Student: The target is a cupin domain-containing protein from Halobacteria.

Target sequence: MTLGAPERPMEPPERLAVGDWDDPVNVEQAYDGIERRVLCTDGEVMMVHYTVEESAVFPEHEHDETRQTVYVVKGAVELFGDYQRRLEAGDSFLVGPGVRHGVRGAVEHTELVDTFSPPIEEYAEK

Starting binder: GRYRFSSPESRETALESVYQMARRFLPADEIPEELIEELLDSPEERGYAAAKKVLRRYREELEAAQ

Tutor: All structures and effects on binding here are computed predictions, with nothing measured.

Student: What happens when the binder takes Gln20 to Tyr and Arg24 to Lys?

Tutor: Predicted binding is reduced, so the starting binder remains the parent sequence. In its first helix, Gln20 grazes target Asp32 and Arg24 forms a salt bridge with it. Lysine keeps the charge but lacks arginine's broad hydrogen-bonding group. That may matter, though the candidate has no reliable pose to check.

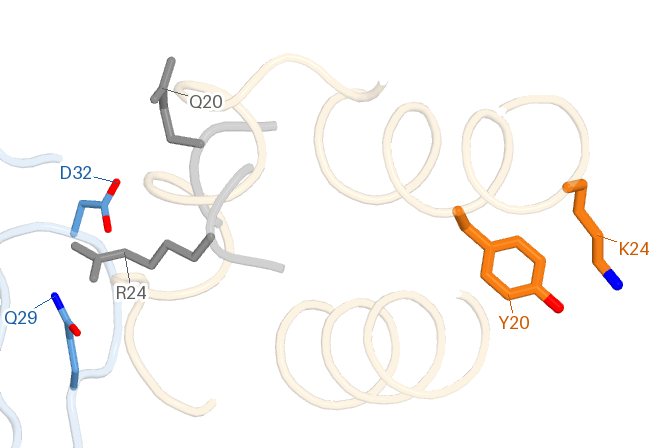
Gln20 to Tyr and Arg24 to Lys overlaid on the parent pose, with old side chains gray, new ones orange, and target Gln29 and Asp32 blue. Throughout, dashed lines are the polar contacts of just the one model drawn; the discussion ignores those that don't recur across predictions.

Student: What about Arg24 to Gln with Gly47 to Ala?

Tutor: This also reduces predicted binding. Neutral glutamine cannot form the salt bridge to target Asp32, and alanine adds a methyl where a binder loop brushes target Tyr31. The placement is uncertain, and either could be responsible.

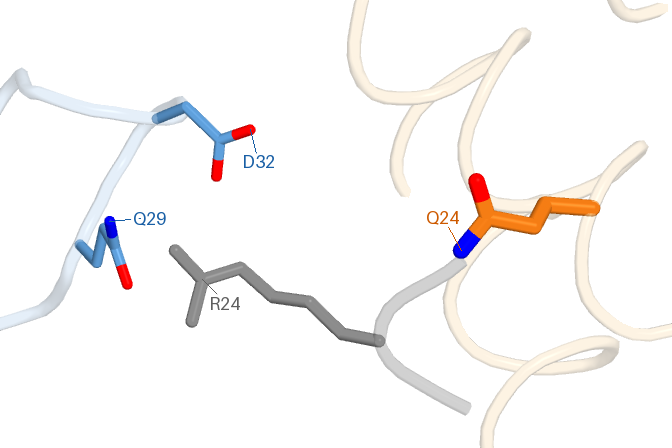
Arg24 to Gln overlaid on the parent pose, near target Gln29 and Asp32.

Student: And Ser17 to Ala with Glu44 to Ser?

Tutor: Predicted binding is greatly improved, and both mutations enter the parent sequence. In the first helix, Ala17 rests on target Pro59 as serine did, and its methyl plausibly suits that nonpolar ring better. In the second, Glu44 had no lasting contact, while Ser44 lightly meets target His61 and Glu62, so removing a negative charge may ease repulsion. Binder Tyr3 and Pro43 gain contacts too. Neither mutation can be credited alone.

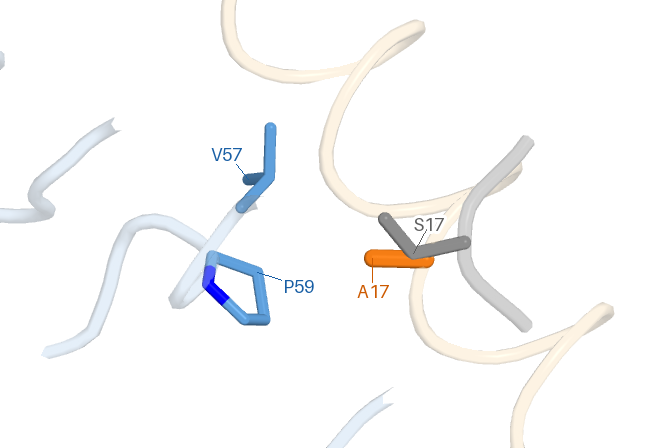
Ser17 to Ala beside target Val57 and Pro59.

Student: How do Ser10 to His and Pro43 to His fare?

Tutor: They improve predicted binding and are carried forward. In the first helix, His10 keeps serine's hydrogen bond to target Glu60 and adds packing on target Phe80. In the second, Pro43 lay against target His61 and made a backbone hydrogen bond with target Glu62. His43 instead nestles among target Tyr31, Phe58, Pro59 and His61, hydrogen bonding to Tyr31 and the backbone of Pro59 and Glu60. A ring with polar nitrogens seems well suited there. The pose shifts, bringing binder Ala17 against target Tyr31 and taking binder Glu45 off target His61.

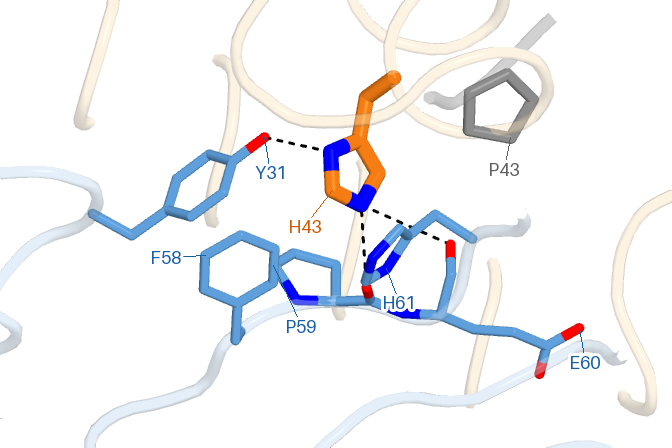
Pro43 to His among target Tyr31, Phe58, Pro59, Glu60 and His61.

Student: What comes of Thr13 to Arg with Arg24 to Ala?

Tutor: Predicted binding is sharply reduced. Arg13, in the first helix, leans on target Val57 as threonine did. Ala24, however, gives up the salt bridge to target Asp32 and hydrogen bonds to the backbone of target Gln29 and Ala30. That looks the likelier cause, although binder His10 also loses its bond to target Glu60.

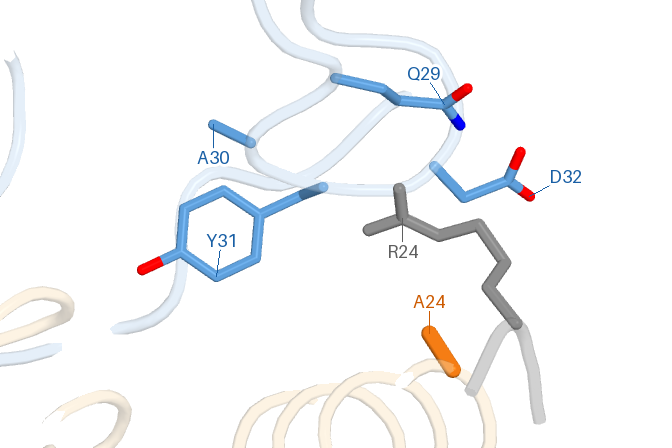
Arg24 to Ala near target Gln29, Ala30, Tyr31 and Asp32.

Student: Suppose the mutations are Ser6 to Glu and His43 to Phe?

Tutor: Predicted binding is greatly reduced, with no dependable pose. Ser6, in the binder's opening loop, hydrogen bonds to target Glu60, so glutamate would probably bring like charges together. Phenylalanine keeps a ring at binder position 43 but cannot make histidine's side-chain hydrogen bonds.

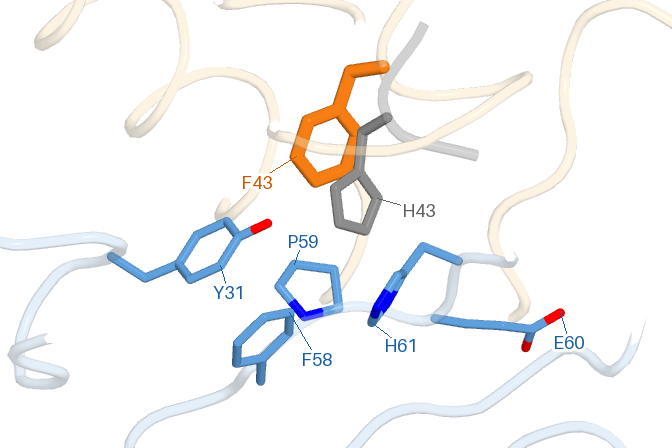
His43 to Phe among target Tyr31, Phe58, Pro59, Glu60 and His61.

Student: What do Phe5 to Pro and Lys53 to Glu do?

Tutor: They reduce predicted binding severely and leave the placement unresolved. In the parent sequence, loop residue Phe5 lies against target Glu60, and Lys53 in the third helix pairs with target Glu122. Proline may distort the loop, while the charge reversal could turn a salt bridge into repulsion.

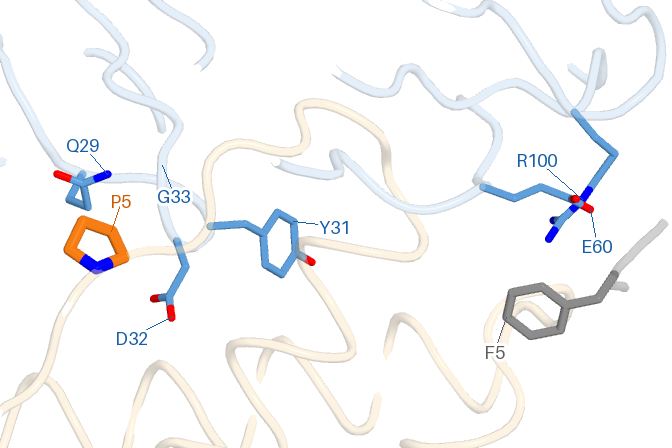
Phe5 to Pro overlaid on the parent pose, with target residues including Tyr31, Glu60 and Arg100.

Student: How about Ser6 to Trp with Ala14 to Trp?

Tutor: Predicted binding is much reduced. Binder Ser6 fits against target Glu60 and Gly81, and Ala14 in the first helix sits on target Pro59. Tryptophan may be too bulky for either spot, though no trustworthy pose confirms that.

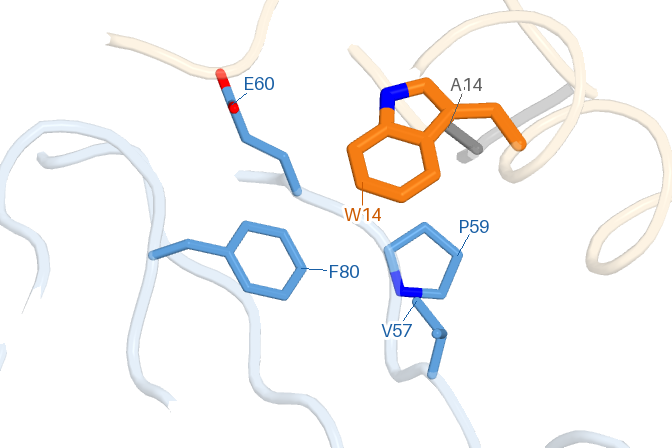
Ala14 to Trp near target Val57, Pro59, Glu60 and Phe80.

Student: And Ala14 to Phe with Lys52 to Arg?

Tutor: Again predicted binding is greatly reduced, and the new contacts are unknown. Phenylalanine might crowd target Pro59 where alanine fitted. Lys52, in the binder's third helix, forms a salt bridge with target Glu28. Arginine preserves that charge, making the ring the stronger suspect.

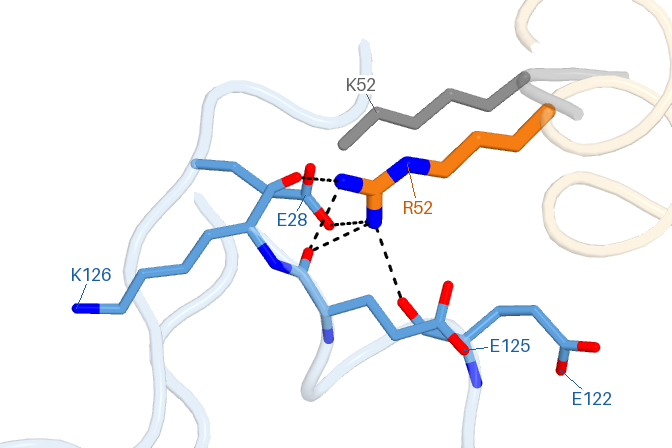
Lys52 to Arg with target Glu28, Glu122, Glu125 and Lys126.

Student: What of a candidate with Ala17 to Gly and Glu45 to Leu?

Tutor: Its predicted binding is strongly reduced. Ala17 packed against target Tyr31 and Pro59, whereas Gly17 only skims Tyr31, and binder Ala14 loses Pro59 too. Position 45, in the second helix, makes only glancing contact around target Glu62 and Asp64 with either residue. The missing methyl seems the better explanation.

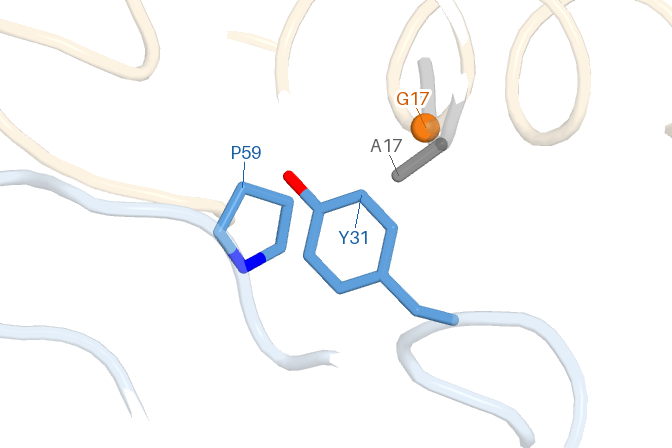
Ala17 to Gly beside target Tyr31 and Pro59.

Student: How does Met21 to Leu do alongside Arg24 to Tyr?

Tutor: There is a large reduction in predicted binding, without a settled pose. In the first helix, flexible Met21 rests on target Tyr31, a fit that branched leucine may not reproduce. Tyrosine at binder position 24 also removes the charge that paired with target Asp32.

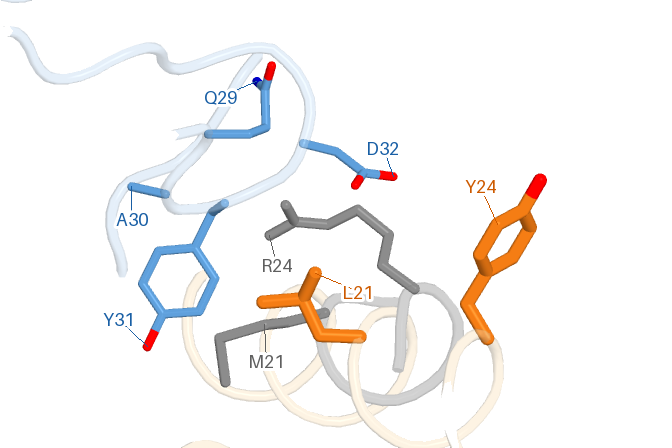
Met21 to Leu and Arg24 to Tyr overlaid on the parent pose, near target Gln29, Ala30, Tyr31 and Asp32.

Student: What happens with His10 to Lys and His43 to Arg?

Tutor: Predicted binding is sharply reduced. Positive charge might seem to suit this acidic surface, but binder His10 and His43 combine hydrogen bonds with ring packing, on target Phe80 and Tyr31 respectively. Long, flexible side chains probably miss that geometry, though the candidate cannot be placed reliably.

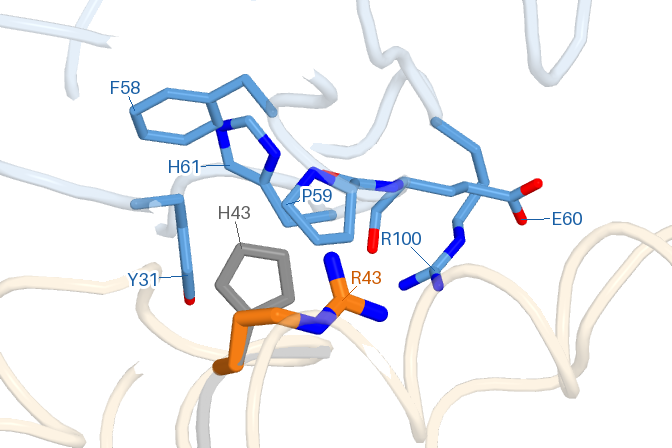
His43 to Arg overlaid on the parent pose, among target Tyr31, Phe58, Pro59, Glu60, His61 and Arg100.

Student: And Ala14 to Pro with Lys53 to Arg?

Tutor: The pair greatly reduces predicted binding. Arg53 retains lysine's packing and salt bridge with target Glu122, but Pro14 loses target Pro59. The pose shifts, and binder Phe5 and Ser6 lose contacts with target Glu60. Proline lacks a backbone amide hydrogen and may disturb this turn of the helix.

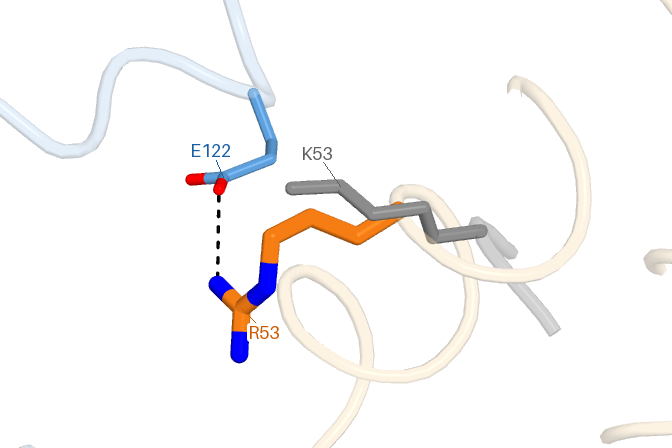
Lys53 to Arg beside target Glu122.

Student: What about Ala14 to Glu with Ala17 to Leu?

Tutor: Predicted binding is heavily reduced. Glu14 finds no stable partner in place of target Pro59, while Leu17 keeps Pro59 but loses target Tyr31. The binder's opening loop again loses contacts with target Glu60. Larger residues may keep the helix from seating closely, and new contacts elsewhere do not appear to compensate.

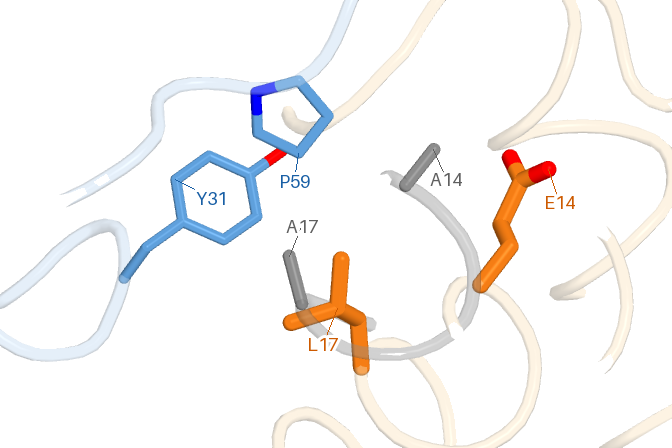
Ala14 to Glu and Ala17 to Leu near target Tyr31 and Pro59.

Student: How do Phe5 to Leu and Ala17 to Arg turn out?

Tutor: Predicted binding is greatly reduced, and no clear pose emerges. Arginine would put a long, charged chain where a methyl met target Tyr31 and Pro59, probably a poor fit. Leucine could also change how the binder's loop lies against target Glu60.

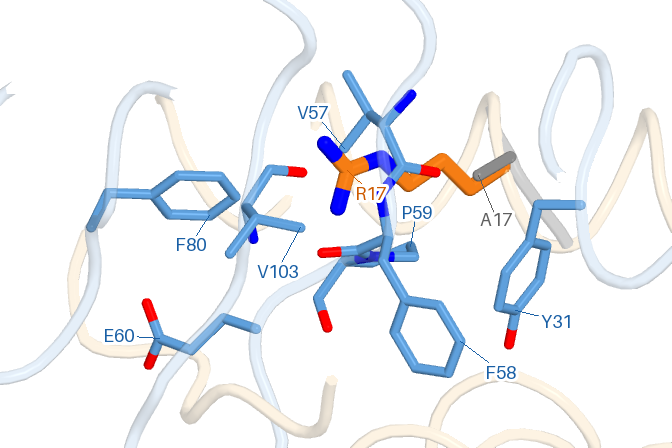
Ala17 to Arg overlaid on the parent pose, with target residues including Tyr31, Val57 and Pro59.

Student: What comes of Ala17 to Pro with Gln20 to Arg?

Tutor: Predicted binding is improved, and this candidate becomes the parent sequence. Pro17 keeps target Tyr31 and Pro59 and also reaches target Val57. Proline often disrupts helices, but here its compact nonpolar ring seems to fit. Arg20 packs against target Asp32, which glutamine only grazed, and their opposite charges may help, although no salt bridge is predicted between them. Elsewhere, binder His10 gains target Gly81 and binder Thr13 loses target Val57. Either mutation, or both, could supply the improvement.

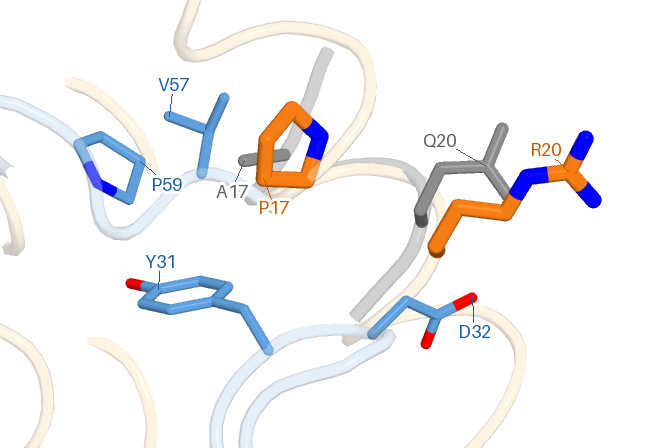
Ala17 to Pro and Gln20 to Arg with target Tyr31, Asp32, Val57 and Pro59.

Student: And Arg24 to Glu with Tyr48 to Arg?

Tutor: They reduce predicted binding severely, leaving the pose in doubt. Glu24 would face target Asp32 with a like charge. Tyr48, in the binder's third helix, hydrogen bonds to target Glu28 and lies against target Ala30, Tyr31, Arg36, Phe58 and Tyr123. Arginine probably fills that aromatic site poorly and may be repelled by Arg36.

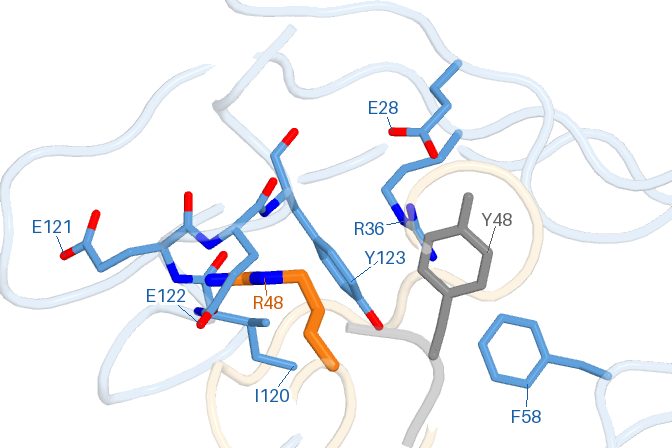
Tyr48 to Arg overlaid on the parent pose, with target residues including Glu28, Arg36, Phe58 and Tyr123.

Student: What about His10 to Ser with His43 to Arg?

Tutor: Predicted binding is much reduced, with no reliable placement. Serine at binder position 10 hydrogen bonded to target Glu60 in the starting design, but would likely forfeit histidine's packing on target Phe80 and Gly81. Arg43 again accompanies a large loss, which suggests, without proving, that the site beside target Tyr31 prefers histidine.

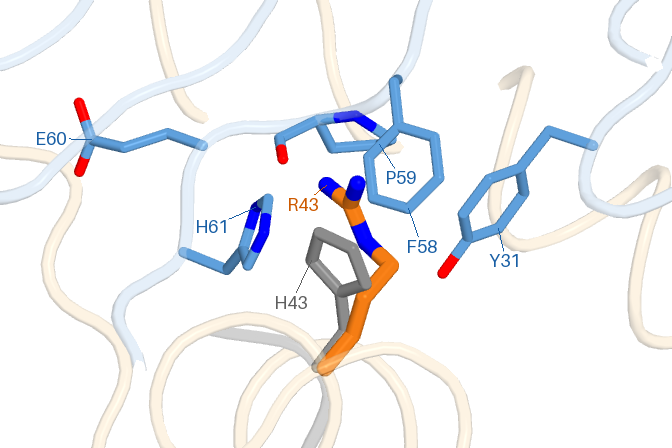
His43 to Arg overlaid on the parent pose, among target Tyr31, Phe58, Pro59, Glu60 and His61.

Student: Which design is best overall?

Tutor: It carries Ser10 to His, Ser17 to Pro by way of alanine, Gln20 to Arg, Pro43 to His and Glu44 to Ser. Its predicted binding is greatly improved over the start, and its interface is modelled with confidence.

Final binder: GRYRFSSPEHRETALEPVYRMARRFLPADEIPEELIEELLDSHSERGYAAAKKVLRRYREELEAAQ

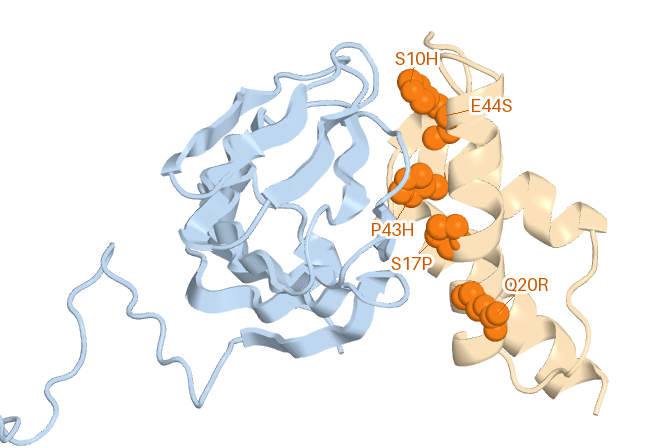
The final complex, with the target pale blue, the binder pale orange and side chains that differ from the start as orange spheres.

Student: So what does this target want from a binder?

Tutor: The predictions favor close packing around target Tyr31, Phe58 and Pro59. The binder supplies it with rings that also hydrogen bond, His43 and Tyr48, and a nonpolar helix face: small Ala14, compact proline or alanine at 17, and Met21. Binder Ser6 and His10 hydrogen bond to target Glu60, binder Phe5 rests against it, and binder Ser44 bonds to target Arg100.

Around that center, they favor positive side chains facing the target's acids: binder Arg20 and Arg24 at target Asp32, and binder Lys52, Lys53 and Arg56 at target Glu28, Glu122 and Glu125 respectively.

On the binder, they disfavor replacing Arg24 or His43, putting bulk, charge or proline at 14, using glycine or long side chains at 17, and setting acids opposite the target's acids. Because every candidate pairs its mutations, each preference for a single position remains an inference.